Q: The target is a bacterial DUF2493 domain-containing protein.

Target sequence: MRVFVCGGRGFTDRESLRSALDRIASGARIDVVIHGDAAGADRLAGEWARLSGIRELAFPADWERHGRAAGPIRNRRMLVEGEPDLVVAFPGGRGTANMMRQARAAGVPVLEPITASGETSGR

Starting nanobody sequence: QLQLVESGGGLVQAGGSLRLSCTASGSANRMGWFRQGPGKEREFVAVIIIDSGFTYYVDSVKGRFTISRDNAKNTLYLQMNSLKSEDTAVYYCAAGRRESGSGGVYWGKGTRVTVSS

Predicted complex (target, then binder):
Amino acid sequence: MRVFVCGGRGFTDRESLRSALDRIASGARIDVVIHGDAAGADRLAGEWARLSGIRELAFPADWERHGRAAGPIRNRRMLVEGEPDLVVAFPGGRGTANMMRQARAAGVPVLEPITASGETSGR
Amino acid sequence: QLQLVESGGGLVQAGGSLRLSCTASGSANRMGWFRQGPGKEREFVAVIIIDSGFTYYVDSVKGRFTISRDNAKNTLYLQMNSLKSEDTAVYYCAAGRRESGSGGVYWGKGTRVTVSS
């Protein structure tokens, strides 16, 4: 299974990210962790992958070439070239919202393991 | 080219059950169900990862819907129990097939589910 991780550059909750990814890994073999090579959730996902012995695939944004469009362009590249089976989205801003919107439009499932009040919703 | 054919939609009373089927013309890495309600954007419902058997559901259907697959028939199922008026939508089968450089996702035409009170 190919897992794409996204979230805010200010996301620092390592334990919540580890718990979510460990839970997914206990249910299915993860072959690669895909991320955008940014601070926050991306960095923590990379750390988790290395500690777990799982391959990483990083897609850094080209801000010099694309300016403000670099994030959305990189997000599309990750969907097309990364070929994720699953997106795991941690709390973030407009970049994370863009990634989730593109993934949904492309028919890629989006998991949001951390929500402010989601622990009993949809039981 | 991967072709997906849904069936099993129809009119059902609230509290009732319905089973959707989706037959694929070839292999896929993942298969799932999306739905589009009146005046709404298409939303994720459920997915199965073919190799691992991993499943995931949107919270609003957990405990009511079950996704499963018959490998021999290359057919995906969605068992929908305890149906609610909110479940009224066109349900689309979707399949992700890993292709070099394309990231291809294939969609069925959809099957309509109407839940009456």
């Amino acid at each position: 299974m190919r897992v794409f991780v996204c979230g805010g550059r200010g996301f620092t909750d390592r334990e919540s990210l580890r718990s979510a990814l460990d839970r997914i890994a206990s249910g299915a073999r993860i072959d690669v962790v895909i991320h955008g090579d940014a601070a926050g959730a991306d960095r923590l996902a990379g750390e988790w992958a290395r500690l777990s012995g799982i391959r990483e695939l990083a897609f850094p944004a080209d801000w010099e070439r694309h300016g403000r469009a670099a994030g959305p362009i990189r997000n599309r590249r990750m969907l097309v070239e990364g070929e994720p089976d699953l997106v795991v989205a941690f709390p973030g801003g407009r970049g994370t919202a863009n990634m989730m919107r593109q993934a949904r439009a492309a028919g890629v499932p989006v998991l949001e393991p951390i929500t402010a009040s989601g622990e009993t919703s949809g039981r | 080219q991967l072709q997906l054919v849904e069936s099993g939609g129809g009119l059902v009373q609230a509290g009732g059950s319905l089973r959707l089927s989706c037959t694929a013309s070839g292999s896929a890495n993942r298969m799932g169900w999306f739905r589009q309600g009146p005046g709404k954007e298409r939303e994720f419902v459920a997915v199965i990862i073919i190799d691992s058997g991993f499943t995931y559901y949107v919270d609003s259907v957990k405990g009511r819907f079950t996704i499963s697959r018959d490998n021999a028939k290359n057919t995906l199922y969605l068992q929908m129990n305890s149906l609610k008026s909110e479940d009224t939508a066109v349900y689309y089968c979707a399949a992700g097939r890993r292709e070099s450089g394309s990231g291809g996702v294939y969609w069925g035409k959809g099957t309509r589910v109407t839940v009456s009170s």

All structures here are predicted, and the binding outcomes are computed from them rather than measured.

What happens with F to Y at position 54 and R to W at position 98, numbering sequentially along the nanobody?

A: The pair is predicted to weaken binding. In the starting design, binder F54 rests against target M1 and A28, while binder R98 forms a salt bridge with target D85 despite the nearby positive charge of target R2. The variant has no reliable pose, and the two effects cannot be separated. The starting design remains the template, meaning the best design so far, on which the next is built.

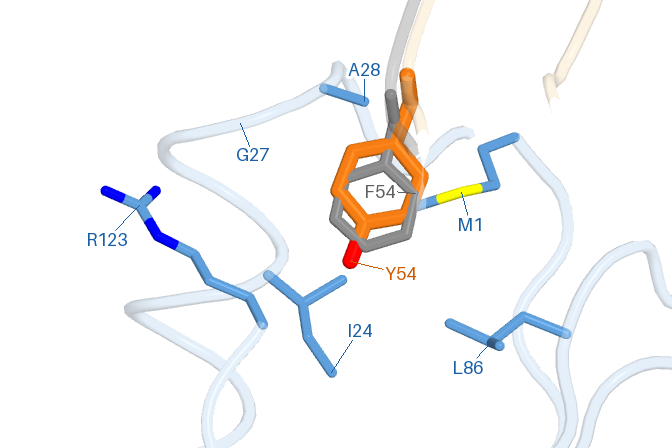
F to Y at position 54, with the old side chain in gray, the new one in orange and target residues, including M1 and A28, in blue. Only one of the repeated predictions is pictured each time, with dashes for its possible hydrogen bonds; the description keeps to bonds found in a majority of the models.

Q: What about R to Y at position 30 with F to Y at position 54?

A: This design underperforms in silico. Binder R30, in CDR1, makes a salt bridge with target D85 and a hydrogen bond to the backbone of target P84. What replaces these is unclear because the variant's placement is uncertain, and either substitution could be responsible.

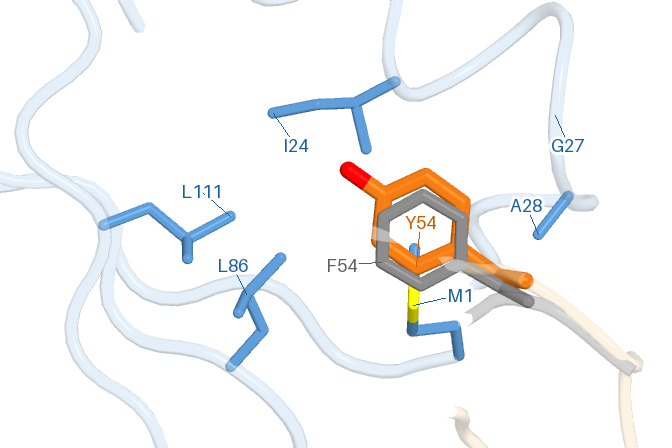
F to Y at position 54, near target M1, A28 and L111.

Q: And I to W at position 49?

A: It is predicted to impair binding. Binder I49, in CDR2, lies against target M1 and D85. Tryptophan's double ring may be too bulky there, though no dependable pose confirms that.

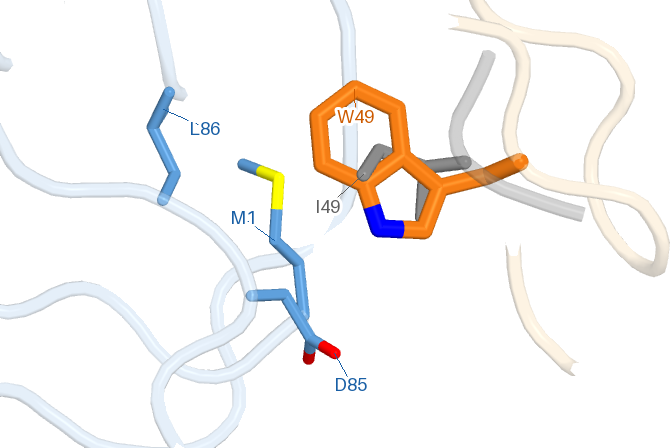
I to W at position 49, beside target M1, D85 and L86.

Q: How does S to V at position 102 fare?

A: It underperforms the template in silico. Binder S102, in CDR3, only grazes target V80, and the valine design cannot be placed with confidence, so the contacts leave this result unexplained.

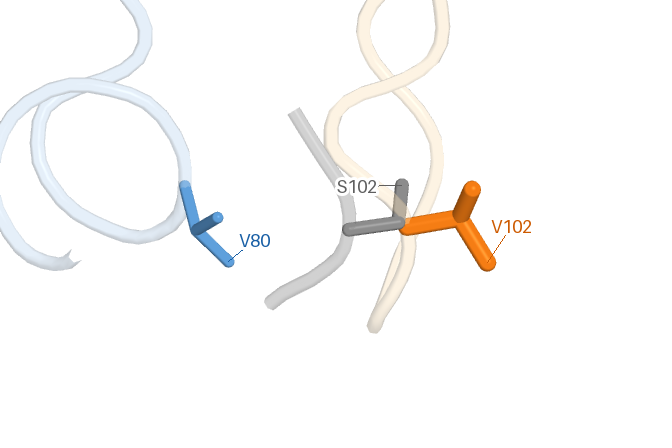
S to V at position 102, with target V80.

Q: What does R to N at position 98 do?

A: It is predicted to weaken binding. Binder R98 touches target R2 and E83 and pairs its charge with target D85. The shorter, neutral asparagine cannot form that salt bridge, which plausibly costs more than is gained by easing repulsion from target R2. Its own contacts are unresolved.

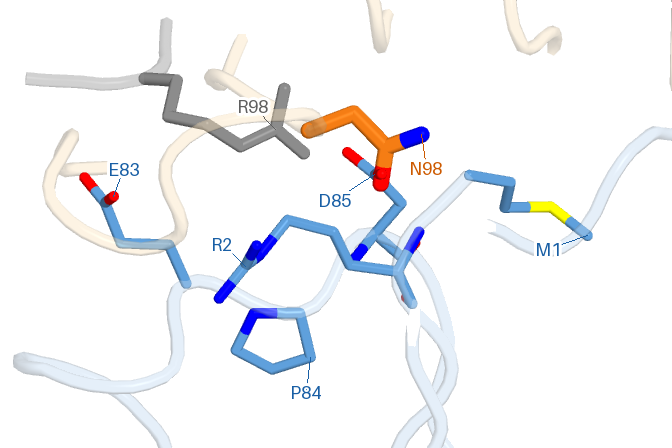
R to N at position 98, overlaid on the template's pose near target R2, E83 and D85.

Q: What about G to R at position 103?

A: The substitution is predicted to impair binding. The backbone of binder G103 hydrogen-bonds to that of target V80. Glycine may permit a loop shape or close approach that arginine cannot, but the variant yields no trustworthy pose to check.

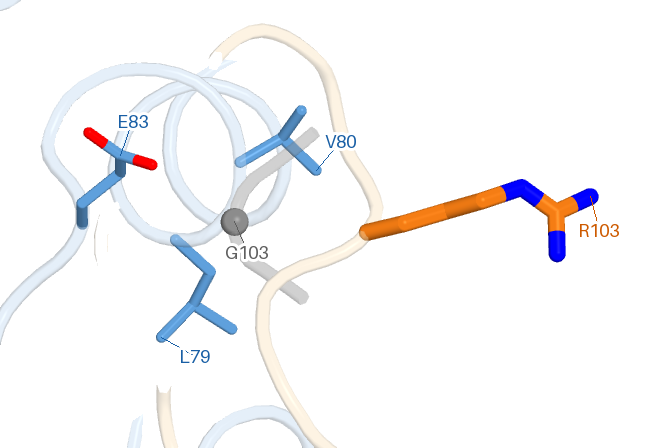
G to R at position 103, overlaid on the template's pose near target L79, V80 and E83.

Q: And V to I at position 47?

A: This design underperforms in silico, so the template is still the starting sequence. Binder V47 sits against target P109. The variant has no settled pose, and one reading is that this spot lacks room for even one extra carbon.

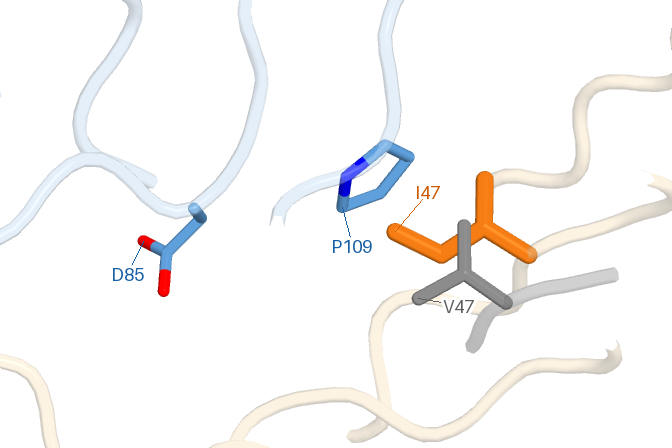
V to I at position 47, near target D85 and P109.

Q: What comes of Y to F at position 56 with V to A at position 105?

A: Together they are predicted to improve binding, and this design becomes the template. Where binder Y56 touches target L111, F56 reaches target M1, I24 and L86 as well. Dropping the hydroxyl may let the ring settle into this hydrophobic patch. Binder V105 leans on target A106, whereas A105 makes a backbone-to-backbone hydrogen bond with it and touches target G107. This design alone cannot show which substitution matters.

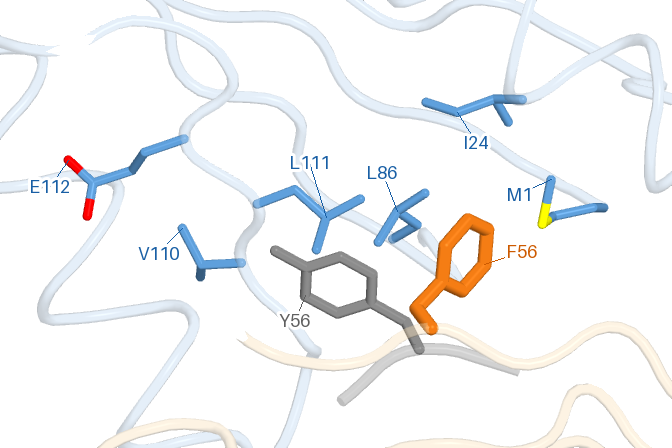
Y to F at position 56, among target M1, I24, L86 and L111.

Q: How about I to Y at position 49?

A: It is predicted to strengthen binding and is carried forward. In this template, binder I49 contacts only target M1. Tyrosine keeps that contact, lies against target D85 and hydrogen-bonds to its backbone, so a ring tipped with a hydroxyl seems to suit this partly greasy, partly polar site. Binder R30 also gains a hydrogen bond to the backbone of target G107.

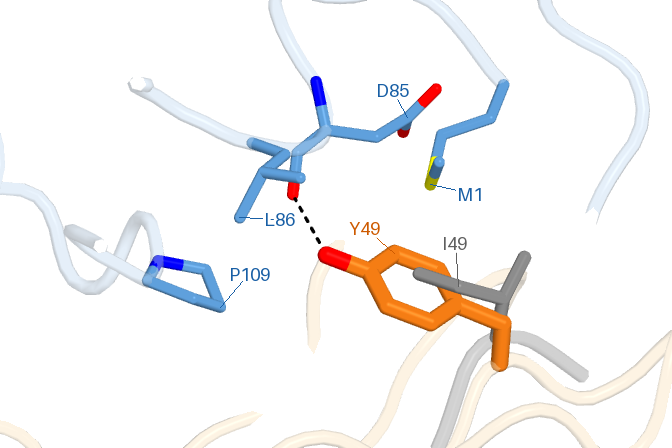
I to Y at position 49, beside target M1, D85, L86 and P109.

Q: What happens with A to V at position 105?

A: Predicted binding is essentially unchanged, and the template keeps alanine. Valine still touches target G107 but lacks the backbone hydrogen bond to target A106. That bond appears dispensable, which suggests that binder F56 accounts for most of the earlier paired gain.

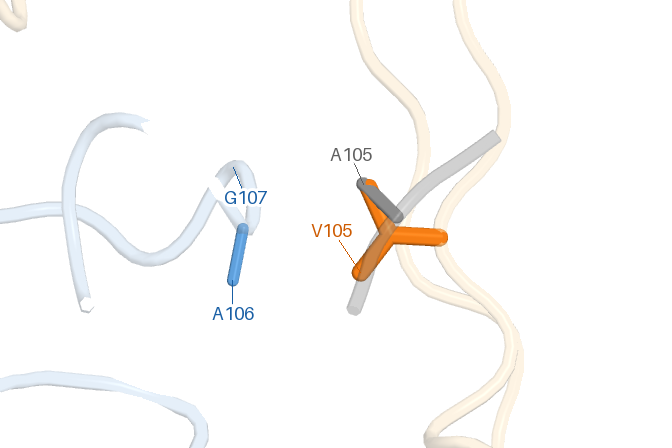
A to V at position 105, next to target A106 and G107.

Q: And Y to L at position 49?

A: Leucine is predicted to weaken binding. It still meets target M1 and D85, but its side chain cannot hydrogen-bond to the D85 backbone. Binder N29 and R30 also lose their hydrogen bond and salt bridge to target D85, and binder F34 parts from target V108. The tyrosine may therefore help hold its neighbours in place.

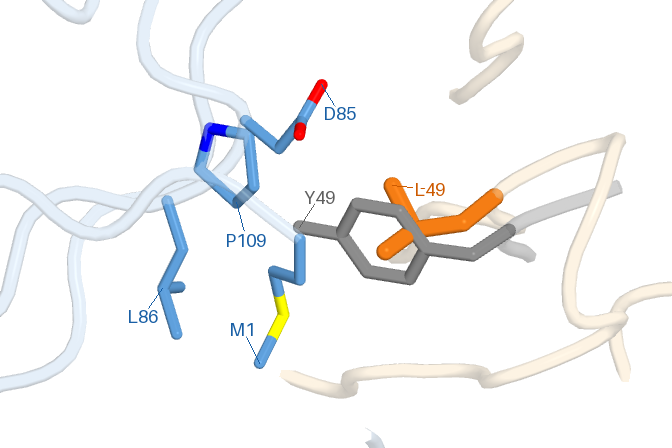
Y to L at position 49, near target M1 and D85.

Q: What does F to L at position 54 do?

A: This design outperforms the template in silico and replaces it. Binder F54 covers target G27 and A28, at the end of a helix. Leucine touches only G27, while binder S52 comes into contact with target A28. A smaller side chain may let CDR2 sit more comfortably, though the contacts offer little further explanation.

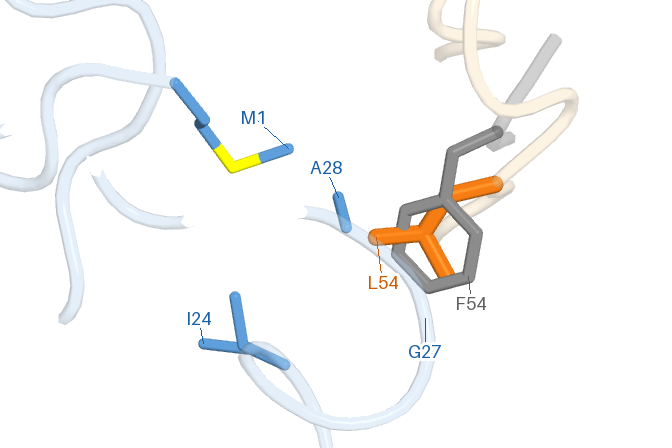
F to L at position 54, beside target G27 and A28.

Q: What about R to A at position 30?

A: It is predicted to impair binding severely. Binder R30 now lies against target D85 and P109, forms a salt bridge with D85 and hydrogen-bonds to the backbone of target G107. Alanine is presumably too short to span these two target loops, and no reliable pose emerges.

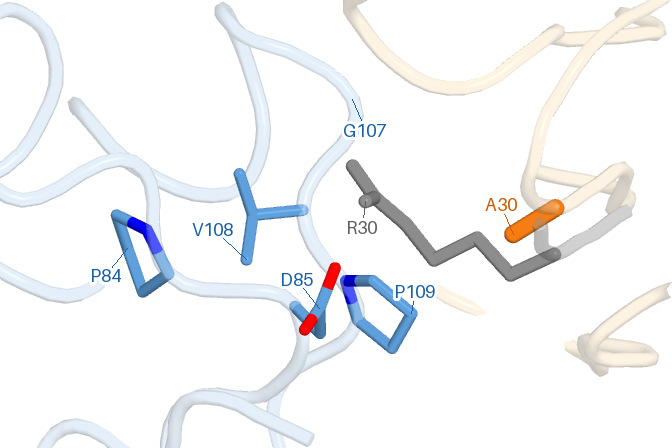
R to A at position 30, near target D85, G107 and P109.

Q: How does S to Y at position 52 fare?

A: It performs about the same in silico, so serine stays. Both residues touch target A28, and tyrosine also contacts target R29 and hydrogen-bonds to its backbone. Extra contacts along this target loop bring no evident predicted benefit.

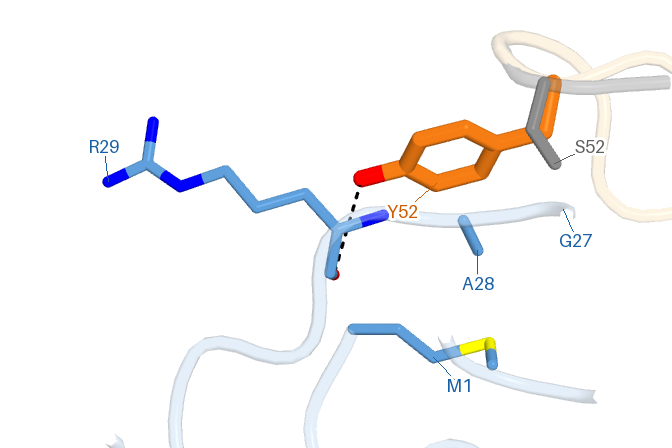
S to Y at position 52, alongside target A28 and R29.

Q: And R to Y at position 30 on its own?

A: Predicted binding holds level, and the template keeps arginine. Tyrosine preserves the contacts with target D85 and P109 and the hydrogen bond to the target G107 backbone. The salt bridge goes, as does binder N29's hydrogen bond to target D85, while binder W107 picks up target A106. Set beside alanine, this suggests that reach and hydrogen bonding matter more here than charge.

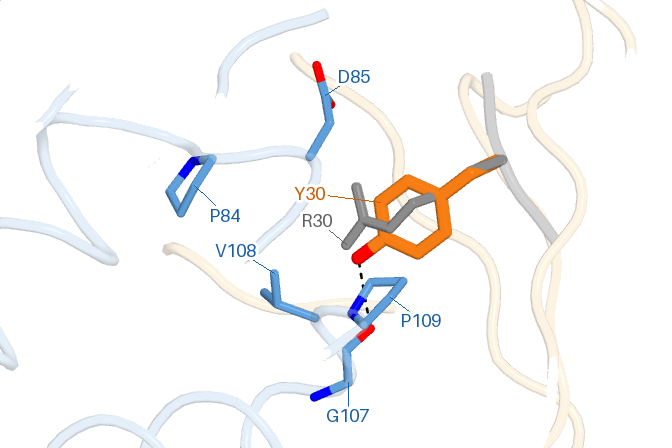
R to Y at position 30, with target D85, G107 and P109.

Q: What happens with Y to R at position 49?

A: This design underperforms by a wide margin in silico. Binder Y49 offers a ring to target M1 and D85 and a hydrogen bond to the D85 backbone. Arginine might seem a natural partner for aspartate, but the variant cannot be reliably placed. A flexible, charged chain apparently cannot stand in for that ring.

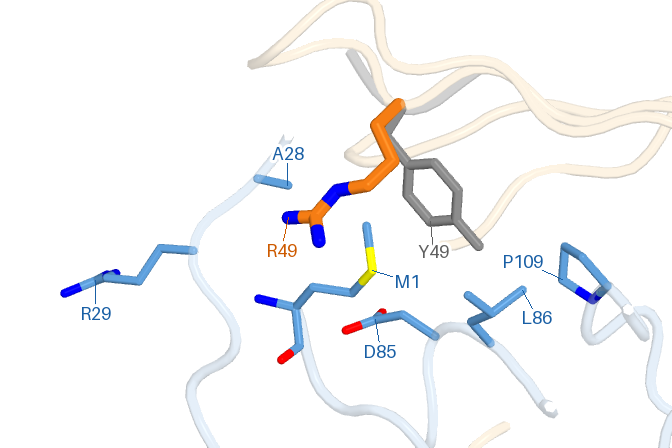
Y to R at position 49, overlaid on the template's pose near target M1, D85 and L86.

Q: How about F to W at position 56?

A: It is predicted to weaken binding. Binder F56 nestles among target I24, L86 and L111. Tryptophan keeps I24 and L111 but trades L86 for target R23, and binder L54 loses touch with target G27. The larger ring probably fits the patch less well and disturbs its neighbour.

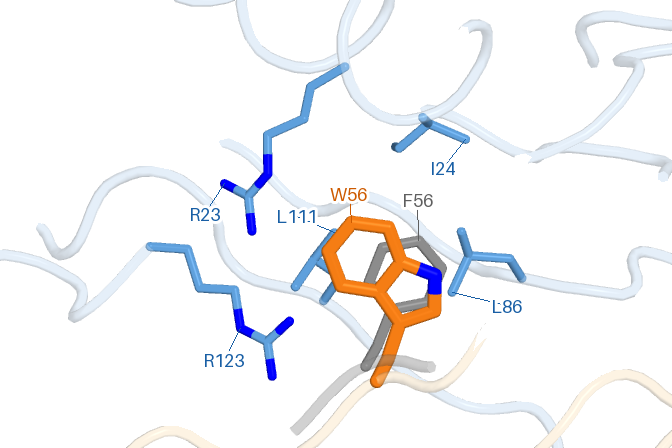
F to W at position 56, among target R23, I24, L86 and L111.

Q: What does Y to I at position 49 do?

A: It is predicted to impair binding sharply. Isoleucine retains target M1 but loses both the packing and the hydrogen bond at target D85. Binder R30 gains a hydrogen bond to the target P84 backbone and contact with target V108, and binder L54 reaches target A28, yet these apparently do not compensate.

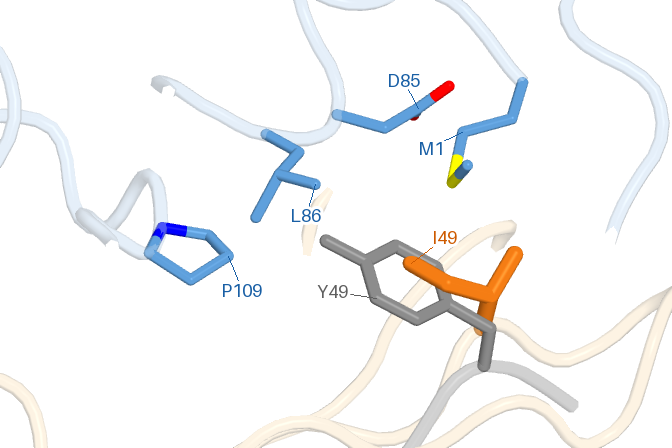
Y to I at position 49, beside target M1 and D85.

Q: And Y to L at position 49 with F to Y at position 56?

A: The pair is predicted to weaken binding greatly. Binder L49 keeps target M1 but lets go of D85, and binder Y56 keeps target L86 and L111 but loses I24. Binder R30 loses its salt bridge to target D85 and its contact with target P109, and binder S52 leaves target A28. Leucine alone does less harm, so the added hydroxyl at position 56 may contribute, although the two comparisons use different templates.

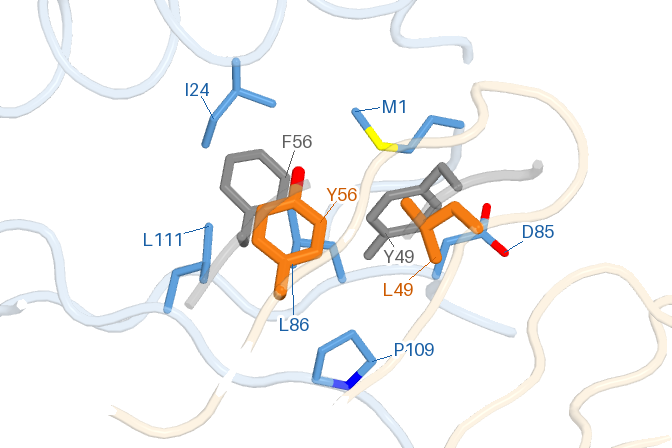
Y to L at position 49 and F to Y at position 56, with target M1, I24, D85, L86 and L111.

Q: Which design ranks best overall?

A: It is the one combining I to Y at position 49, F to L at position 54, Y to F at position 56 and V to A at position 105. It far outperforms the starting design in silico, and its interface is predicted with confidence.

Final sequence: QLQLVESGGGLVQAGGSLRLSCTASGSANRMGWFRQGPGKEREFVAVIYIDSGLTFYVDSVKGRFTISRDNAKNTLYLQMNSLKSEDTAVYYCAAGRRESGSGGAYWGKGTRVTVSS

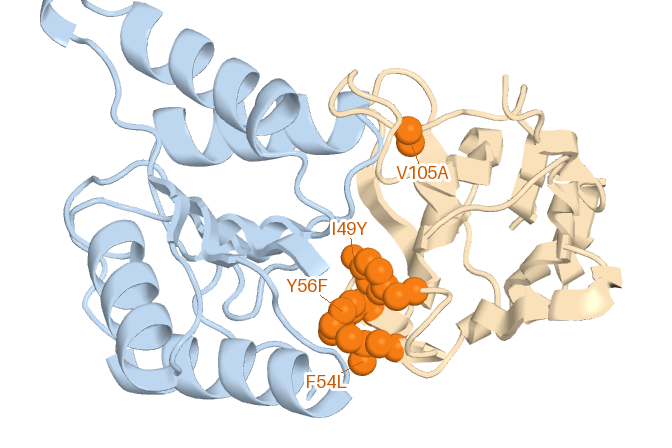
The whole final complex, with the target in pale blue, the binder in pale orange and the side chains that differ from the start as orange spheres.

Q: What does this target want from a binder?

A: The predictions favor hydrophobic packing on target M1, I24, L86 and L111, joined to polar contacts around target D85. At binder position 49, tyrosine does best, probably because it both packs and hydrogen-bonds to the target backbone. Position 56 favors phenylalanine's plain ring, and position 54 prefers leucine to phenylalanine. Position 30 appears to need a long side chain able to hydrogen-bond to target G107, and arginine or tyrosine serves.

The predictions also favor keeping binder R98, which pairs with target D85, and the small binder residues V47, S102 and G103, though the evidence there is limited to few alternatives with uncertain poses. Position 52 tolerates serine or tyrosine, and position 105 alanine or valine. The substitutions to avoid are alanine at 30, tryptophan at 56 and probably tyrosine there too, and isoleucine, leucine, arginine or tryptophan at 49.